Side-chain swaps in a minibinder for thioredoxin domain-containing protein 17

The target, from Parachela: MTLDGTSESPSHQVHSHHSAMASPTHLHKASSVFEFRAWGQECHSRIPKFFGYFYGNEDPTTGRSWCPDCVIAEPIIKEALKHAPDGTQMIRTAVGNRDEWKNPENEWRRELKLKCIPTLIKFVEGREVDRLEELDCASPDRVSEFLQDC

The 73-residue starting binder: PPPPPAAARRRRRRRFIRILRRLYREFVEAGDYDFLLYIFRRMLRSKNLSPDERRMIIELLIRVIRKRAAANQ

Computed backbone of the complex, before any changes:
């Protein structure tokens, strides 16, 4: 199933204003390959560039990822995103709990060749063009540069 | 494109340090010392650390070790 460019709401897109107000960042959430690809289609139809950020699921009671590297990277990526170009699109994607991620049959390992988390991937014209992995996602300079690069 | 000005890099690193100190406080208050030890040791193996970042992480690591030892008494 493909989510169209108005998956949040058809009326939302129809009623979208070409407002003078900046729309700094379009942040979407996915927890399956299907959802990720649907949001990717919507992002591509708007502007053919978007980022995928892949992390280990967060405990609903604490809000913390089971993945220590992801706990560190999350606030750094969030802060960097505040200073990214207006209109930057990111799909924040949960790849599973610890057991699901450690399973070599995890769908993300197959579908996107993910080897580690956290991973940040740049998509341009529907294709992955670069990625940042593990502790590179915790480097503010590397993340800021990655989000600003065309 | 030209590299960012030195002042912008300095402000970015100060925000990074504040993020690390906030995480340290939150996890120490929760008693999650092993989590912090793992993270800080892992970050120190990174080739991308600036000298200032390395110093700050070492300082935080020493504080975690001391807090953990005190909590075990």
């Amino acid at each position: 199933m493909t989510l169209d460019g108005t998956s949040e709401s058809p009326s939302h897109q129809v009623h979208s204003h070409h407002s003078a107000m900046a729309s700094p960042t379009h942040l979407h959430k996915a927890s399956s390959v299907f959802e990720f690809r649907a949001w990717g289609q919507e992002c591509h139809s708007r502007i053919p560039k978007f980022f995928g950020y892949f992390y280990g699921n967060e405990d609903p009671t604490t809000g913390r990822s089971w993945c220590p590297d992801c706990v560190i990277a999350e606030p750094i990526i969030k802060e960097a995103l505040k200073h990214a170009p207006d209109g930057t699109q990111m799909i924040r994607t949960a790849v599973g709990n610890r057991d699901e991620w450690k399973n070599p049959e995890n769908e993300w390992r197959r579908e996107l060749k993910l080897k580690c988390i956290p991973t940040l991937i740049k998509f341009v014209e529907g294709r992955e063009v670069d990625r940042l992995e593990e502790l590179d996602c915790a480097s503010p300079d590397r993340v800021s540069e990655f989000l600003q690069d065309c | 494109p030209p590299p960012p000005p030195a002042a912008a890099r300095r402000r970015r690193r100060r925000r990074f340090i504040r993020i690390l100190r906030r995480l340290y406080r939150e996890f120490v208050e929760a008693g999650d010392y092993d989590f912090l030890l793992y993270i800080f040791r892992r970050m120190l193996r990174s080739k991308n650390l600036s000298p200032d970042e390395r110093r700050m992480i070492i300082e935080l690591l020493i504080r975690v070790i001391r807090k953990r030892a005190a909590a075990n008494q």

The target site was largely helical, with nonpolar residues such as Pro68, Ile72 and Ile76 among charged ones such as Arg64, Asp69 and Glu79. All structures and binding outcomes here were predicted by computer, not measured. Each step was compared with the reference, the best design up to that point, beginning with a starting binder that could not be reliably placed on the target.

In the first step, R22E was predicted to be very helpful and became the reference. The binder now adopted a defined pose, although Glu22, in its first helix, made no consistent target contact. The benefit may have been indirect, perhaps through less charge repulsion within this arginine-rich helix.

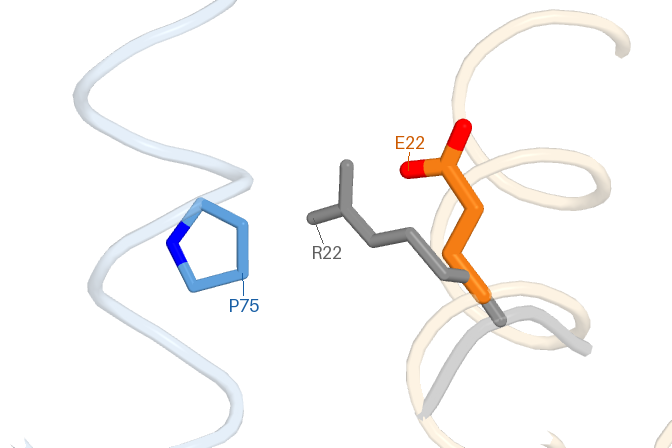
R22E near target Pro75, with the old side chain gray, the new one orange and target residues blue. In every panel, a dashed line is a polar contact in that particular model; the text follows the consensus of the predictions, so the two can differ.

F35Y, in the second helix, was predicted to be harmful. Phe35 had rested against target Arg64, Pro68 and Val71, whereas Tyr35 lost Val71. The added hydroxyl may have shifted the ring away from that nonpolar side chain.

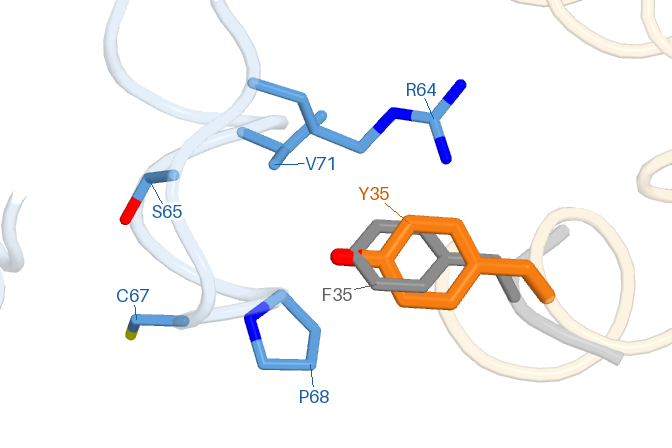
F35Y with target Arg64, Pro68 and Val71.

For A30S/R42E the prediction was severe harm, with no reliable pose remaining. Ala30 had made no consistent contact, but Arg42, in the second helix, had touched target Leu135 and formed salt bridges with Asp69 and Glu134. Glutamate would probably repel those acids.

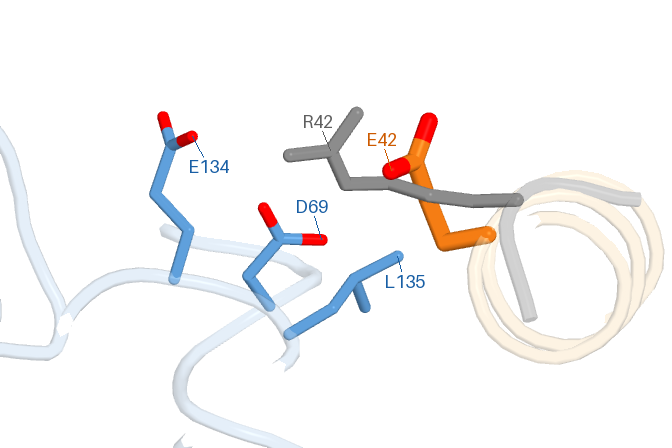
R42E, overlaid on the reference pose, with target Asp69, Glu134 and Leu135.

R42E/N48E was also predicted to be very harmful and left the pose unresolved. Loop residue Asn48 had lain against target Ser139. The shared charge reversal at 42 was the likeliest cause in both steps, though it was never tested alone.

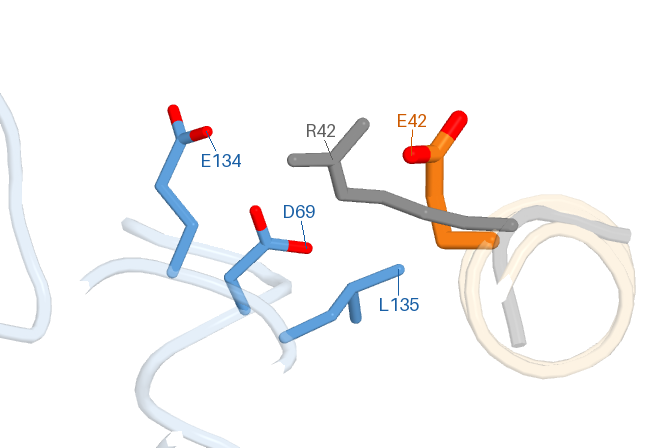
R42E on the reference pose beside target Asp69, Glu134 and Leu135.

F16Y/F35H proved very harmful in the prediction. In the first helix, Tyr16 kept phenylalanine's contacts with target Ile76 and Pro140. The smaller, more polar His35 retained only target Pro68, and binder Asn48 left target Ser139. Thinner packing at 35 may have contributed.

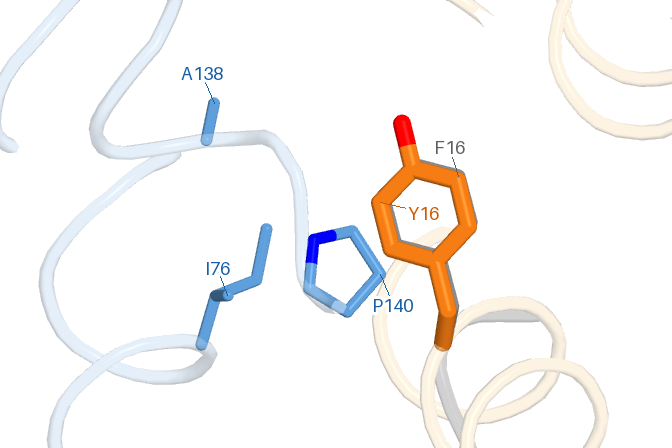
F16Y with target Ile76, Ala138 and Pro140.

A30V/F35E was predicted to be harmful. Val30 only grazed target Arg64, and Glu35 held none of the aromatic ring's contacts, consistent with a carboxylate suiting that surface poorly. The first helix's contacts also shifted: Glu22 gained a salt bridge to target Lys78, while Arg15 lost its bridge to target Glu79.

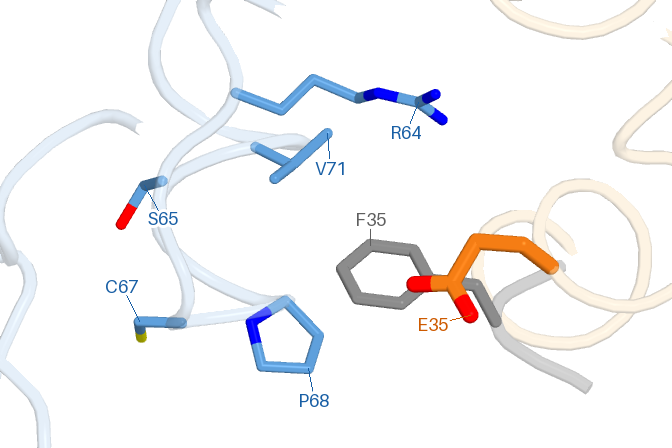
F35E with target Arg64, Pro68 and Val71.

Substantial harm was predicted for F27Q/Y38R, which had no dependable pose. Phe27, in the first helix, had covered target Arg64 and Val71, and Tyr38, in the second, had lain against target Pro68. Replacing both rings with flexible polar chains probably weakened this packing.

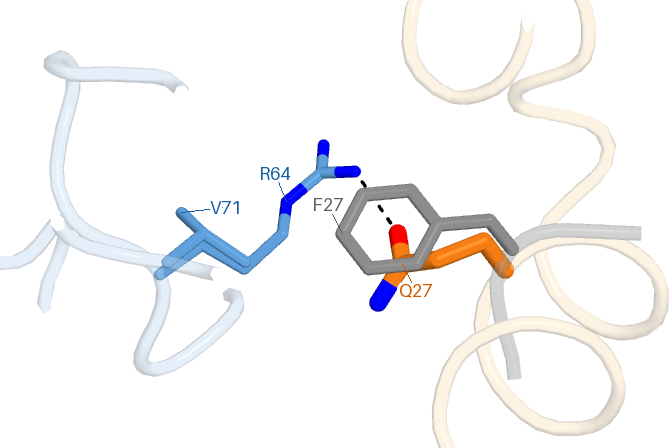
F27Q with target Arg64 and Val71.

L20A/F35Y was predicted to be very harmful, and the binder could no longer be placed with confidence. Leu20, in the first helix, had no consistent target contact. Because F35Y alone had cost less, the leucine may have supported the binder's own fold.

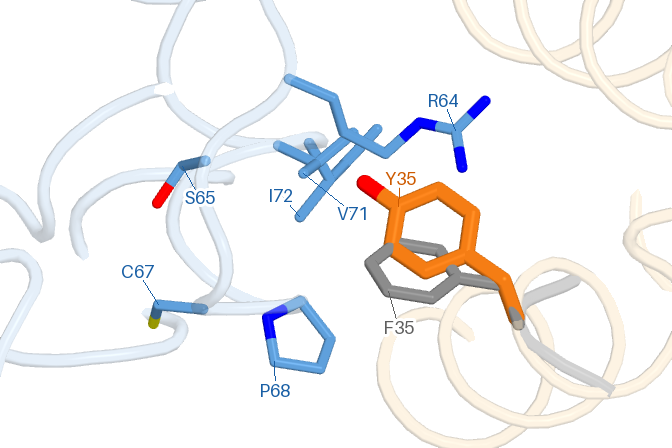
F35Y, overlaid on the reference pose, with target Arg64, Pro68, Val71 and Ile72.

The next step, F16M/Y38V, was predicted to be harmful. Met16 kept target Pro140 but lost Ile76, while Val38 still touched target Pro68. Binder Arg15 traded its salt bridge with target Glu79 for one with Asp141. Losing aromatic bulk may have let the helix shift.

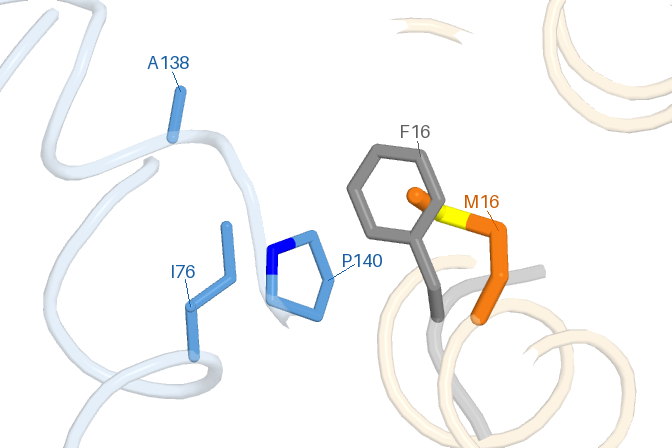
F16M with target Ile76, Ala138 and Pro140.

D32Y, in the loop between the helices, was harmful according to the prediction. Asp32 had formed a salt bridge with target Arg64, which the neutral Tyr32 merely brushed. Binder Glu26 picked up a bridge to that arginine, apparently without making up the loss.

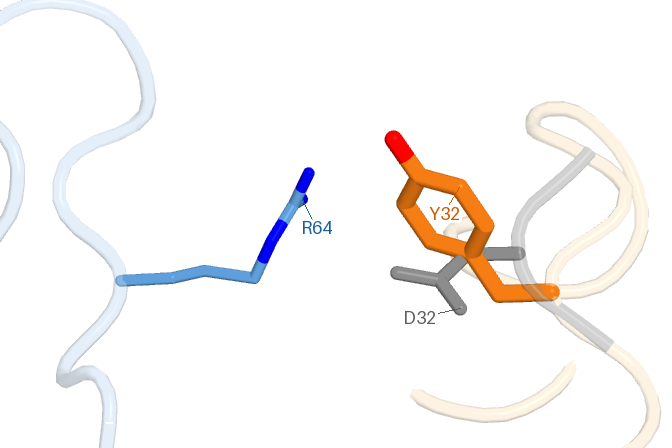
D32Y with target Arg64.

D32E/F35Y was predicted to be helpful and became the reference. Glu32 preserved the salt bridge to target Arg64, and Tyr35 lay against Arg64 and Pro68, again without Val71. Binder Arg9 and Arg12 gained contact with target Asp141, and Arg42 with target Ile72. Since F35Y alone had been harmful, the gain probably came from the longer acid at 32 or from the combination.

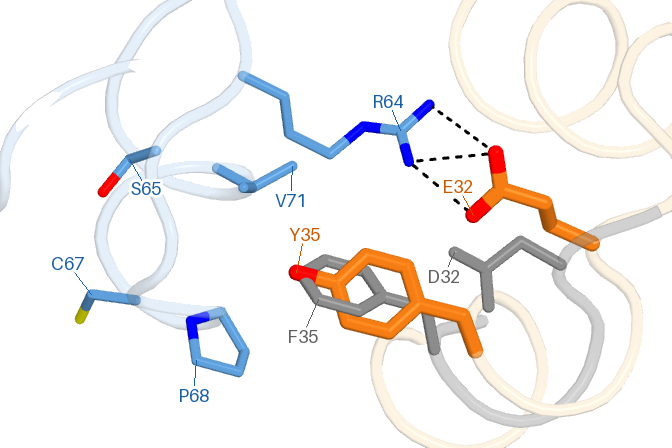
D32E/F35Y with target Arg64, Pro68 and Val71.

Y35E/I39N was predicted to be very harmful and yielded no reliable pose. Tyr35 had covered target Arg64 and Pro68, and Ile39, one helical turn along, had met target Ile72. The smaller polar replacements presumably could not sustain this hydrophobic face.

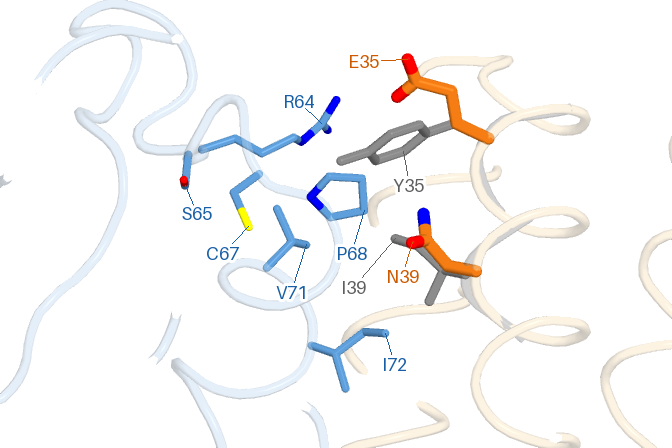
Y35E/I39N, overlaid on the reference pose, with target Arg64, Pro68 and Ile72.

The conservative swap I19V, in the first helix, was predicted to be harmful. Valine touched the same target residues as isoleucine, Pro75, Ile76 and Glu79, but binder Arg9 and Arg12 lost packing against target Asp141 as other contacts appeared. The shorter side chain may have changed how the helix sat.

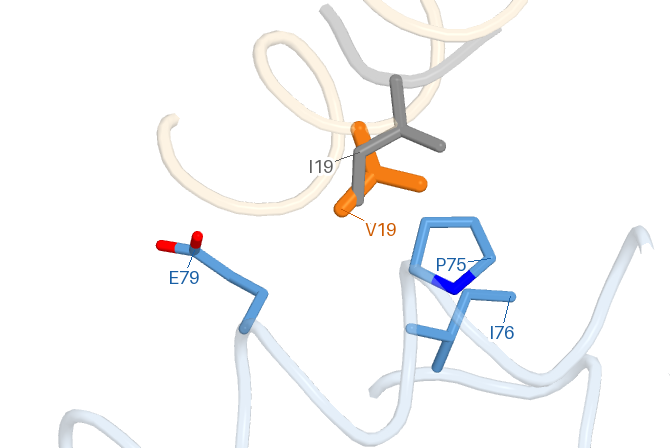
I19V with target Pro75, Ile76 and Glu79.

With E32Y/R42F, the predicted effect was very harmful and the pose became uncertain. Glu32 had paired with target Arg64, and Arg42 with target Asp69 and Glu134. Neutral rings could replace neither pairing, which probably explained the decline.

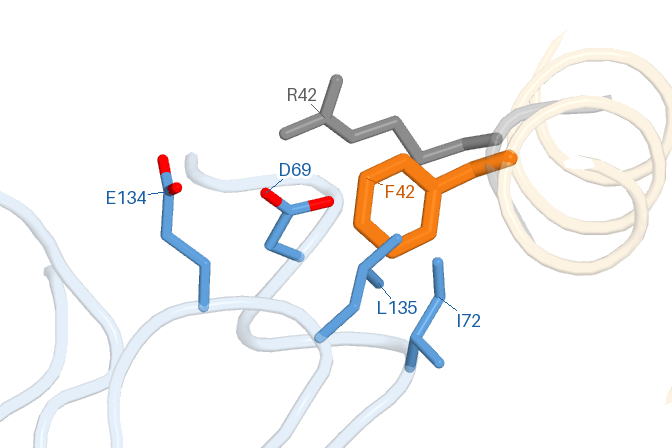
R42F, overlaid on the reference pose, with target Asp69, Ile72, Glu134 and Leu135.

R11Q/S46I was predicted to be helpful, and both swaps entered the reference. Position 11, in the first helix, made no consistent contact before or after. In the loop beyond the second helix, Ser46 had touched target Leu135, whereas Ile46 lay against Ala138 and Ser139. Binder Arg12 gained a hydrogen bond to target Ser144, while Asn48 lost its contacts with target Asp136 and Ser139. Added nonpolar packing was a plausible cause, but neither swap was isolated.

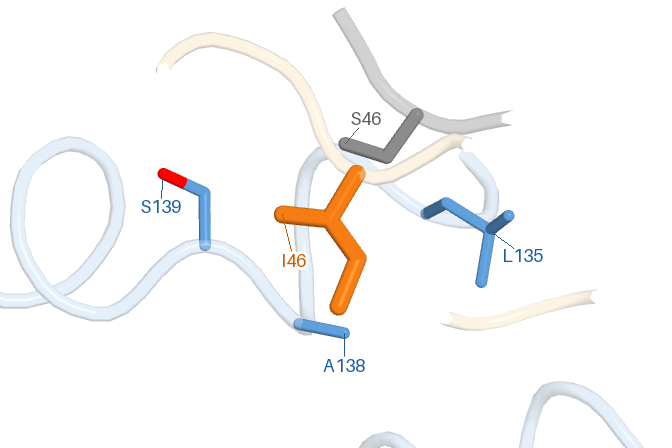
S46I with target Leu135, Ala138 and Ser139.

R15Q/I39L was predicted to be harmless but no improvement, so the reference stood. Gln15 gave up arginine's salt bridge to target Glu79 yet formed hydrogen bonds with Glu79 and His83. Leu39 kept target Ile72 and added Pro68. Either both swaps were tolerated or their effects canceled.

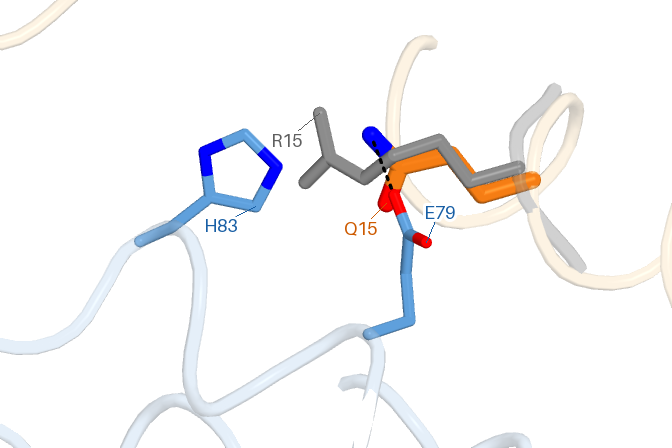
R15Q with target Glu79 and His83.

M43L, in the second helix, was predicted to be harmful. Both side chains touched target Ile72, and binder Arg42 gained contact with target Leu135, so the contacts did not explain the decline.

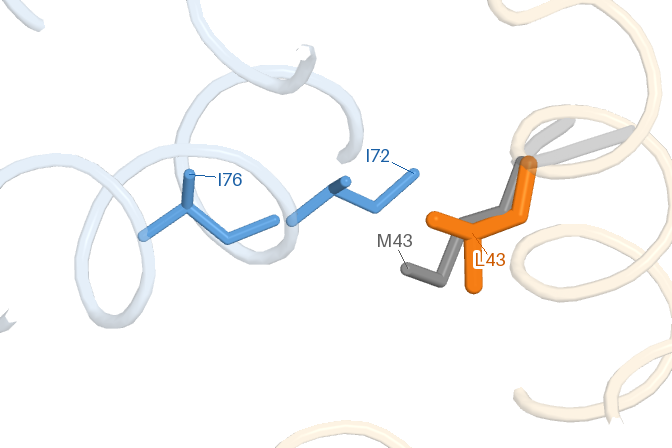
M43L with target Ile72 and Ile76.

The best design carried R11Q/R22E/D32E/F35Y/S46I and was predicted to bind far better than the start, with a confidently modelled interface.

Its sequence: PPPPPAAARRQRRRRFIRILRELYREFVEAGEYDYLLYIFRRMLRIKNLSPDERRMIIELLIRVIRKRAAANQ

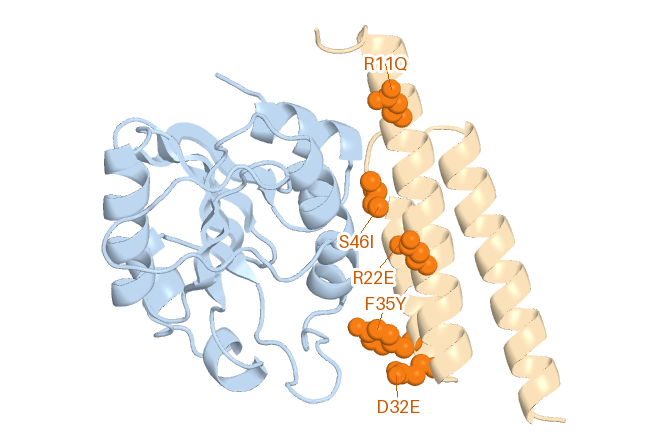
The final complex, with the target pale blue, the binder pale orange and side chains that differ from the start as orange spheres.

Overall, the predictions favored a hydrophobic face spanning both binder helices. Phe16 and Ile19 covered target Pro75, Ile76 and Pro140. Aromatic rings at binder positions 27, 35 and 38 lay over target Arg64 and Pro68, Ile39 and Met43 met target Ile72, and Ile46 reached target Ala138 and Ser139.

Around that face, the predictions favored complementary charges: an acid at binder position 32 for target Arg64, and Arg42 for target Asp69. Binder Arg12 paired with target Asp141, Arg15 and Arg18 with target Glu79, and Lys47 with target Asp136, although that lysine also lay near the like-charged target Arg142. Glutamate at 22 was strongly favored despite lacking a consistent contact, and Gln15 with Leu39 was tolerated.

The predictions argued against removing or reversing the charges at 32 and 42, putting strongly polar residues at 27, 35, 38 or 39, trimming the side chains at 16, 19 or 20, and using leucine at 43. Much of that evidence came from paired swaps, leaving the share of each position uncertain.